The starting design was a 66-residue helical minibinder, modelled against a cyclase from a Caldilineaceae bacterium.

Target sequence: MIYTHRFRVRAPLSAVADFHRQTASMGKITPPPILVRVHRAPAQVDSGEQMEFTMWMGPLPVRWVAQFEDVAEDSFVDRQVRGPFAQWVHRHTFVAVDEQITEVQDEVTVQLHEDSRWWQLVGFGMWMGLPVLFAYRAWRTRRLLVSTA

Starting binder sequence: MKEELLKALGITKEEFDAVIERHKKFGGDKDIEKLMFELFEKYKNDPATIATMRFIVKLFLILTPQ

Here is the predicted structure of the unmutated complex.
């Protein structure tokens, strides 16, 4: 399954990309009531580095290990190494619309676990919620970056 | 089979179409519609799983008014 999302923010590409490469930004753009507890992470996204965190969806903890890959000036990939999906590959791409406006492009490739009812339900719920998650992410990113103009 | 899914999830056809439209991704290998049917066929005789699916779908509709 593939889900795509695009939004524009009034900020230069370097500022938008730098914001998304800070691992601390994940908690800032994750919608309440989802709580992100980071166990280990680099300060910035870099190829081969891993981030381990728990997403608390109410009383439900979902442990996640992500690996960062193909980190470039205008893109990077985060891949699930361990977590609620059989496959999760999230490509982030930043495209300059002009010197003051950047388009954030997200592509998520997902496969659910096939042998676990529990993980299939968790995966179904998270997949169903992607539009809400990305809408919130776009709103917060715009608010947090608007002062850079 | 579609009517059975709608009854199990307690949603109308219009609500079902809304879920798909708000989530639909053109050109994908699978979409939310296919996933809902696959899970329903696999778990239609498991009331606890169906109730959980119903909760998830109804929550999505509440959170994504159009």
């Amino acid at each position: 399954m593939i889900y795509t999302h695009r939004f524009r923010v009034r900020a230069p590409l370097s500022a938008v990309a730098d914001f998304h490469r800070q691992t601390a930004s994940m908690g800032k753009i994750t919608p309440p009531p989802i709580l992100v507890r980071v166990h280990r992470a680099p300060a910035q996204v870099d190829s081969g580095e891993q981030m381990e965190f728990t997403m608390w969806m109410g009383p439900l903890p979902v442990r996640w290990v992500a690996q960062f890959e193909d980190v470039a000036e205008d893109s990077f990939v985060d891949r699930q190494v361990r977590g609620p999906f059989a496959q999760w590959v999230h490509r982030h791409t930043f495209v300059a619309v002009d010197e003051q406006i950047t388009e954030v492009q997200d592509e998520v490739t997902v496969q659910l676990h096939e042998d676990s009812r529990w993980w299939q339900l968790v995966g179904f719920g998270m997949w169903m919620g992607l539009p809400v998650l990305f809408a919130y992410r776009a709103w917060r990113t715009r608010r947090l970056l608007v002062s850079t103009a | 089979m579609k009517e059975e899914l709608l009854k199990a999830l307690g949603i109308t056809k219009e609500e079902f179409d809304a879920v798909i439209e708000r989530h639909k991704k053109f050109g994908g290998d699978k979409d939310i519609e296919k996933l809902m049917f696959e899970l329903f066929e696999k778990y239609k005789n498991d009331p606890a799983t169906i109730a959980t699916m119903r909760f998830i779908v109804k929550l999505f509709l509440i959170l994504t008014p159009q």

Binder helices 3 and 4 lay against a helical stretch of the target, with Leu35, Met36, Leu39, Ile56 and Val57 among the residues gathered around target Phe124. At one end, binder His23 on helix 2 sat against target Tyr3, Trp127, Met128 and Pro131. At the other, binder Lys42, Tyr43 and Asp46 made polar contacts with target Glu114, Gln120 and Arg117.

All structures and binding effects here were computed from predicted interfaces, not measured. Each candidate was made from, and compared with, the incumbent, meaning the best design up to that point.

## Candidate 1

Lys30Arg with Tyr43Leu was predicted to be damaging, and the binder could not be placed reliably. Loop residue Lys30 had no consistent target partner, whereas Tyr43 on helix 3 had rested against target Arg117 and hydrogen-bonded to Gln120. Leucine cannot make that side-chain bond, a plausible cost, although the edits were not separated.

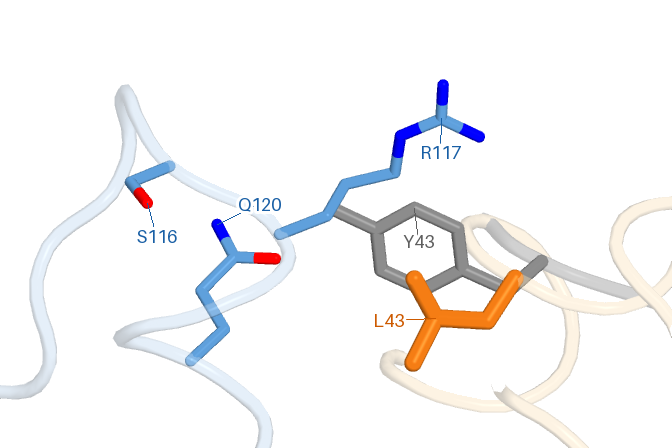
Tyr43Leu near target Ser116, Arg117 and Gln120, with the old side chain gray, the new one orange and the target's residues blue. Dashes in these pictures mark polar contacts in a single prediction; the text counts only contacts that most of the models share.

## Candidate 2

Tyr43Asp alone was predicted to be severely damaging, again leaving the binding arrangement uncertain. An acid might seem a good match for target Arg117, but aspartate is short and has no ring. Like leucine, it probably could not replace tyrosine's combination of a broad packing surface and a far-reaching hydroxyl.

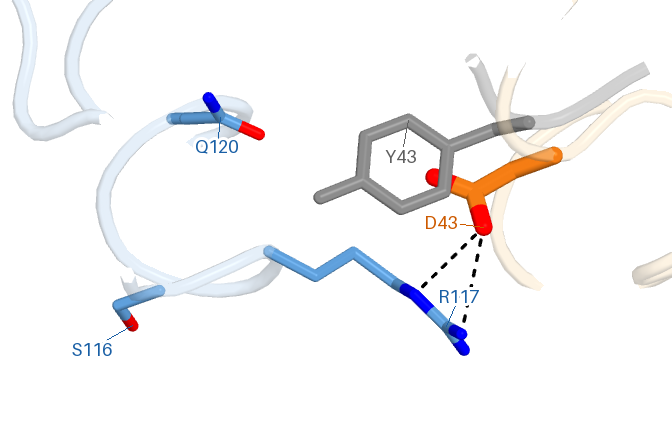
Tyr43Asp beside target Arg117 and Gln120.

## Candidate 3

The prediction for Leu63Glu was strongly damaging, with no dependable model of the complex. Leu63, on helix 4, had only grazed target Val132, so that contact hardly explained the size of the effect. A charge may have been unwelcome beside this nonpolar patch.

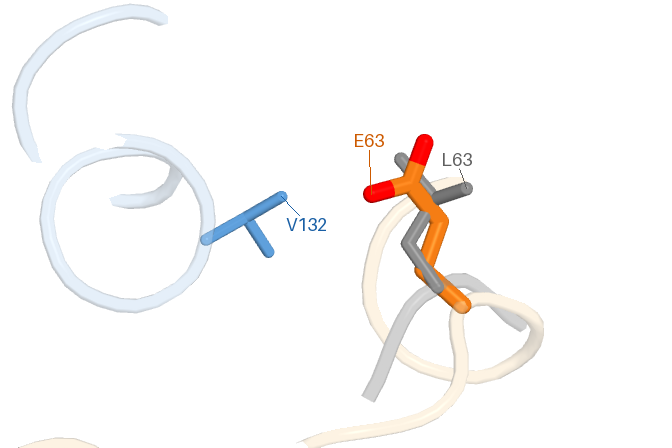
Leu63Glu next to target Val132.

## Candidate 4

Together, His23Tyr and Thr52Ile were predicted to be damaging. Tyr23 kept histidine's partners, including the bond to the backbone of target Trp127, and added another hydrogen bond to that residue. Ile52 on helix 4 met target Leu121 as threonine had. Elsewhere, binder Asp29 gained a bond to the backbone of target Ile2, but Val19 lost target Met128 and Ile32 lost Phe124. The larger ring may have shifted the neighbouring packing, though neither edit was isolated.

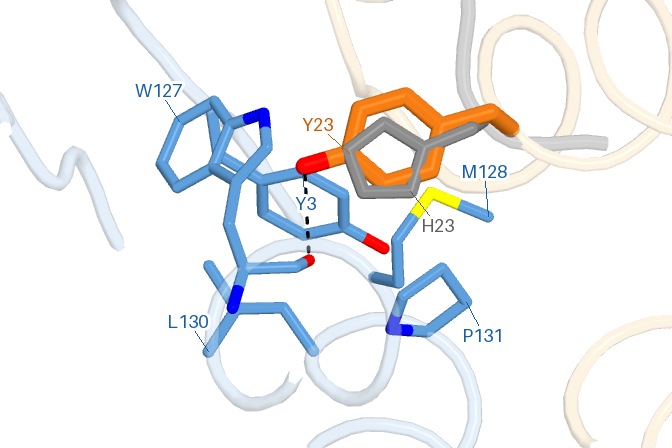
His23Tyr among target Tyr3, Trp127, Met128 and Pro131.

## Candidate 5

Leu35Arg combined with Leu63Val was predicted to be highly damaging, and no trustworthy placement emerged. Leu35 on helix 3 had nestled among target Met1, Leu112 and Phe124, a greasy setting poorly suited to arginine's charge. That made it the likelier culprit, but shortening the residue beside target Val132 could also have contributed.

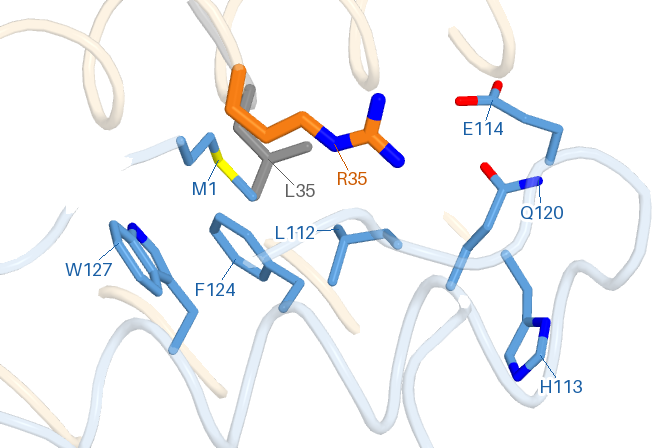
Leu35Arg near target Met1, Leu112 and Phe124.

## Candidate 6

On its own, Leu35Tyr was predicted to be very damaging. The binder again lacked a well-defined position. Tyrosine is uncharged, so charge could not account for both substitutions at this site. Both were larger and more polar than leucine, suggesting that the space between target Met1, Leu112 and Phe124 suited a compact hydrocarbon side chain.

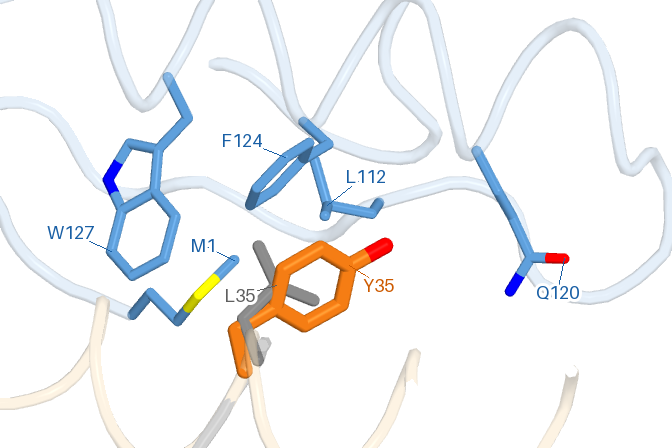
Leu35Tyr with target Met1, Leu112 and Phe124 around it.

## Candidate 7

Asp31Ser with Thr49Ala was predicted to be strongly advantageous. On helix 3, Ser31 settled against target Met1, which aspartate had only brushed. On helix 4, Ala49 gave up threonine's packing with target Arg117 and Leu121, retaining just a light touch on Trp118 and Leu121.

Binder Asp29 now lay against target Ile2 and bonded to its backbone, and Tyr43 reached target Leu121. Meanwhile, binder Val19 lost target Met128, and Ile32 and Met53 lost Phe124. Smaller side chains and one less charge may have let the binder reseat, but the credit belonged to the pair. Both edits entered the new incumbent.

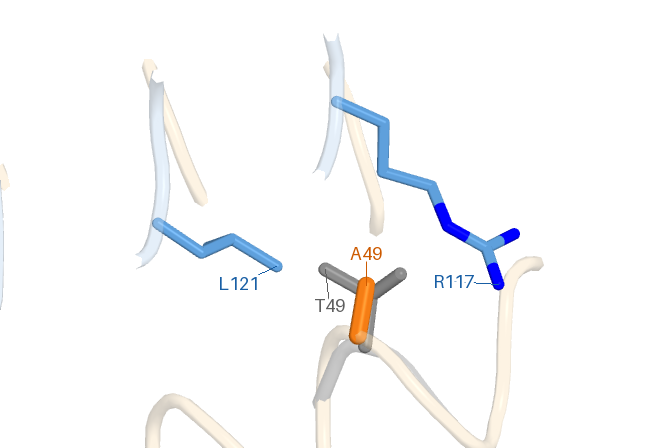
Thr49Ala beside target Arg117 and Leu121.

## Candidate 8

Met36Ile was predicted to be tolerated, with essentially no change. Both side chains packed from helix 3 against target Phe124, suggesting that either nonpolar shape could serve there. The incumbent kept Met36.

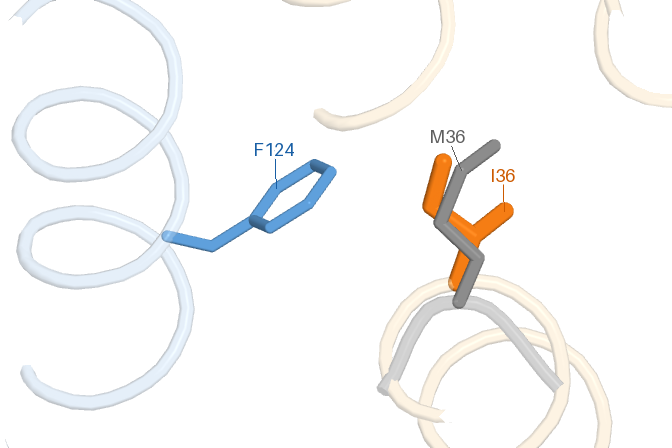
Met36Ile against target Phe124.

## Candidate 9

Pairing Gly27Ala with Lys42Arg was predicted to be damaging. Arg42 on helix 3 preserved lysine's bonds to target Gln120 and the Glu114 backbone, and added a salt bridge to Glu114. In the loop, however, Ala27 lost glycine's backbone-to-backbone bond with target Thr4, and binder Phe26 lost its backbone bond to target Tyr3. New packing by Phe26 on target Tyr3 and His5, and by Val19 on Met128, apparently did not make up for the disturbed pairing with the target's strand.

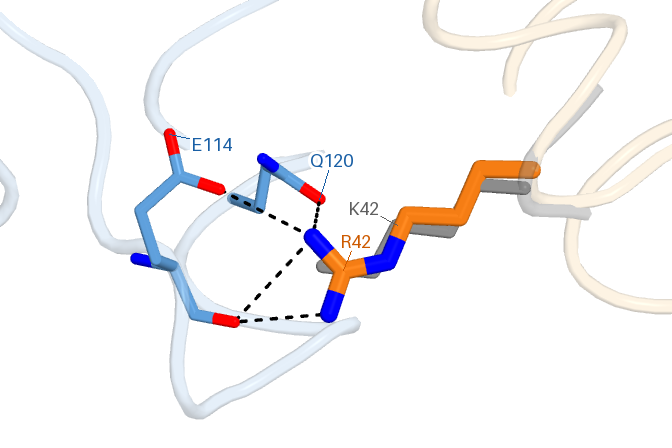
Lys42Arg with target Glu114 and Gln120.

## Candidate 10

A strongly damaging effect was predicted for Ile32Tyr. From helix 3, isoleucine had contacted target Met128, while tyrosine spread across Phe124, Trp127 and Met128. Binder Val19 regained target Met128 and Asp29 paired backbones with target Ile2, but Ser31 came away from target Met1 and Thr52 from Trp118. The ring may have acted as a wedge, touching more locally while unsettling the wider fit.

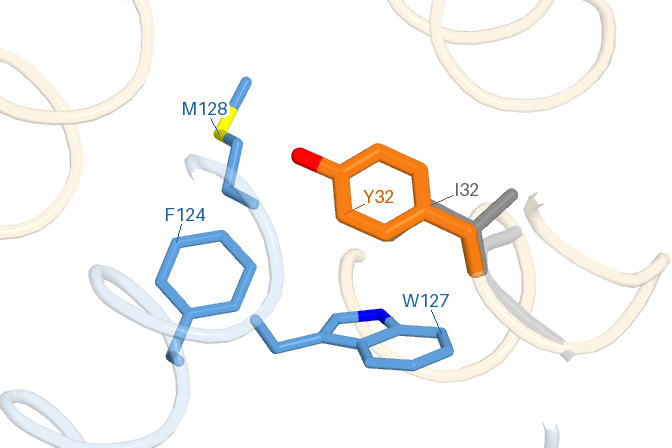
Ile32Tyr facing target Phe124, Trp127 and Met128.

## Candidate 11

Leu39Met and Asp46Glu were jointly predicted to be damaging. Met39 on helix 3 added target Leu121 to leucine's contacts with Gln120 and Phe124, and Glu46 in the following loop kept the salt bridge to target Arg117. Binder Gly27 gained a backbone bond to target Thr4, but Tyr43 lost target Leu121, and Ala48 and Thr52 lost Trp118. The longer side chains possibly eased this end of the binder away.

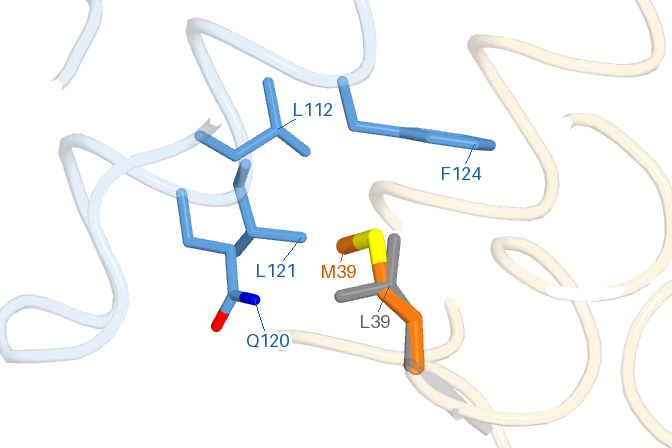
Leu39Met near target Gln120, Leu121 and Phe124.

## Candidate 12

Phe26Met together with Thr52Ile was predicted to be advantageous. Met26 on helix 2 retained the backbone bond to target Tyr3 and the packing against Pro131. Ile52 stayed on target Leu121, while both it and Ala48 lost contact with Trp118. These contacts did not explain the gain. Isoleucine is a natural nonpolar partner for leucine, but the same edit had appeared in the unfavorable candidate 4 and was never tried alone. Both edits were carried forward.

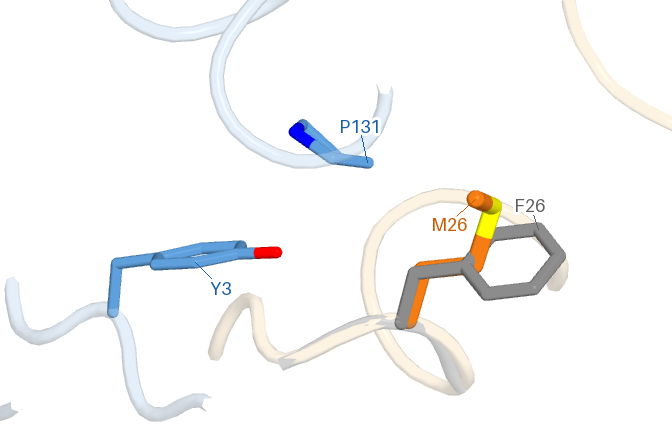
Phe26Met beside target Tyr3 and Pro131.

## Candidate 13

For Ile32Thr, the prediction was advantageous. Threonine held on to target Met128 and added a hydrogen bond to Trp127, while binder Leu63 now packed against target Val132. Threonine branches like isoleucine but is smaller and carries a hydroxyl. Set beside the tyrosine result, this suggested room for a polar group provided the side chain stayed compact. The candidate became the incumbent.

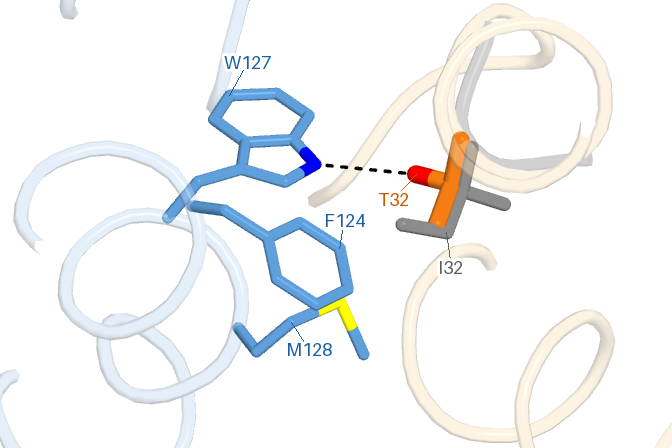
Ile32Thr with target Phe124, Trp127 and Met128.

## Candidate 14

Gly27Ala, this time by itself, was predicted to be severely damaging. The alanine backbone still bonded to target Thr4, but the backbone-to-backbone link was gone, and binder Leu63 lost target Val132. Glycine can adopt backbone angles that are strained for other residues, and the loop probably needed that freedom to meet the strand. Candidate 9 had lost the same link.

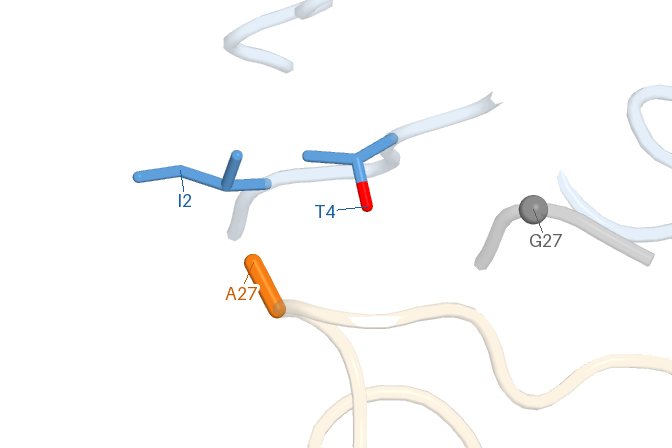
Gly27Ala near target Ile2 and Thr4, with the old binder laid onto the new pose.

## Candidate 15

Gly28Ser with Ala48Glu was predicted to be tolerated, performing about as well as the incumbent. Loop residue Ser28 packed against target Tyr3 and Trp127, which glycine had merely skimmed, and Glu48 on helix 4 turned a faint contact with target Arg117 into a salt bridge. Binder His23, Gly27 and Asp29 also gained hydrogen bonds. The additions brought no evident benefit, perhaps because polar groups must shed water to pair up. Neither edit was kept.

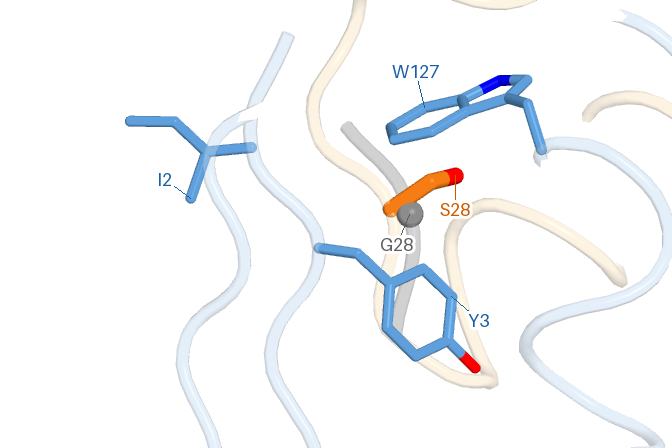
Gly28Ser near target Ile2, Tyr3 and Trp127.

## Candidate 16

The combination of His23Leu and Asp29Gly was predicted to be highly damaging. Leu23 still met target Met128 and Pro131 but lost Tyr3 and Trp127, including the backbone bond. Gly29 abandoned aspartate's packing on target Met1, Ile2 and Trp127 and its bond to the Ile2 backbone. Binder Gly27 also lost its pairing with target Thr4, Thr32 left Met128, and Leu63 left Val132. Removing both hydrogen-bonding side chains probably loosened this whole end, though their shares were unknown.

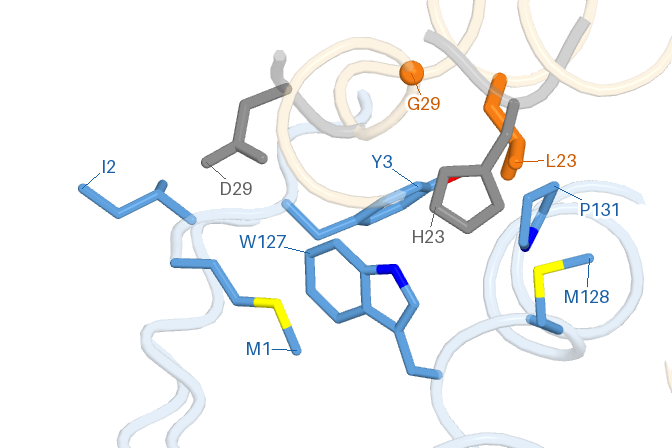
His23Leu and Asp29Gly amid target Met1, Ile2, Tyr3, Trp127, Met128 and Pro131.

## Candidate 17

Leu39Phe plus Asp46Ala was predicted to be damaging. Phe39 extended leucine's contacts to target Leu112 and Leu121, but Ala46 could not form the salt bridge with Arg117. Binder Asp29 gained backbone pairing with target Ile2, while Lys42 lost its bond to the Glu114 backbone and Ile52 lost Leu121. Crowding at position 39, the missing charge, or both could have been responsible.

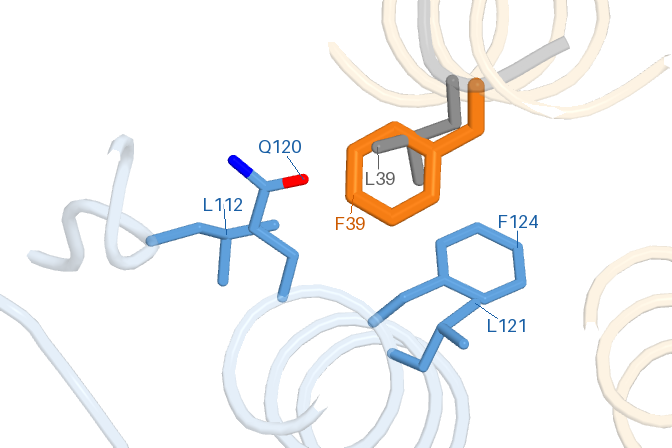
Leu39Phe among target Leu112, Gln120, Leu121 and Phe124.

## The final design and what the target wanted

Candidate 13 was the best overall, carrying Phe26Met, Asp31Ser, Ile32Thr, Thr49Ala and Thr52Ile. Its interface was modelled with confidence, and it was predicted to bind far better than the starting design.

Final binder sequence: MKEELLKALGITKEEFDAVIERHKKMGGDKSTEKLMFELFEKYKNDPAAIAIMRFIVKLFLILTPQ

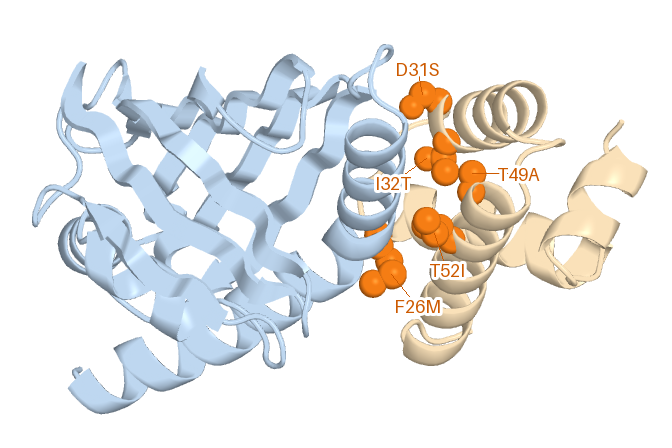
The whole final complex, with the target pale blue, the binder pale orange and side chains that differ from the start as orange spheres.

The predictions favored a nonpolar centre over target Leu121, Phe124 and Met128, supplied by binder Leu35, Met36, Leu39, Ile52, Ile56, Val57 and Phe60. Leucine was preferred at 35, while 36 accepted methionine or isoleucine. At the edge, Leu63 suited target Val132 better than glutamate did.

Near the target's first strand and Trp127, they favored glycine at binder position 27 for backbone pairing and a small hydroxyl-bearing residue at 32. His23 and Asp29 supplied hydrogen bonds there, though their replacements were tested only in pairs. At the opposite end, Tyr43 was preferred against target Arg117 and Gln120, flanked by Lys42 and the Asp46 salt bridge. Ser31 with Ala49, and Met26 with Ile52, were favored as pairs.

The predictions argued against bulky residues at 32 and 35, alanine at 27, a negative charge at 63 and loss of the tyrosine at 43. Enlarging a side chain to gain contacts repeatedly brought no predicted benefit, and often came with lost contacts elsewhere.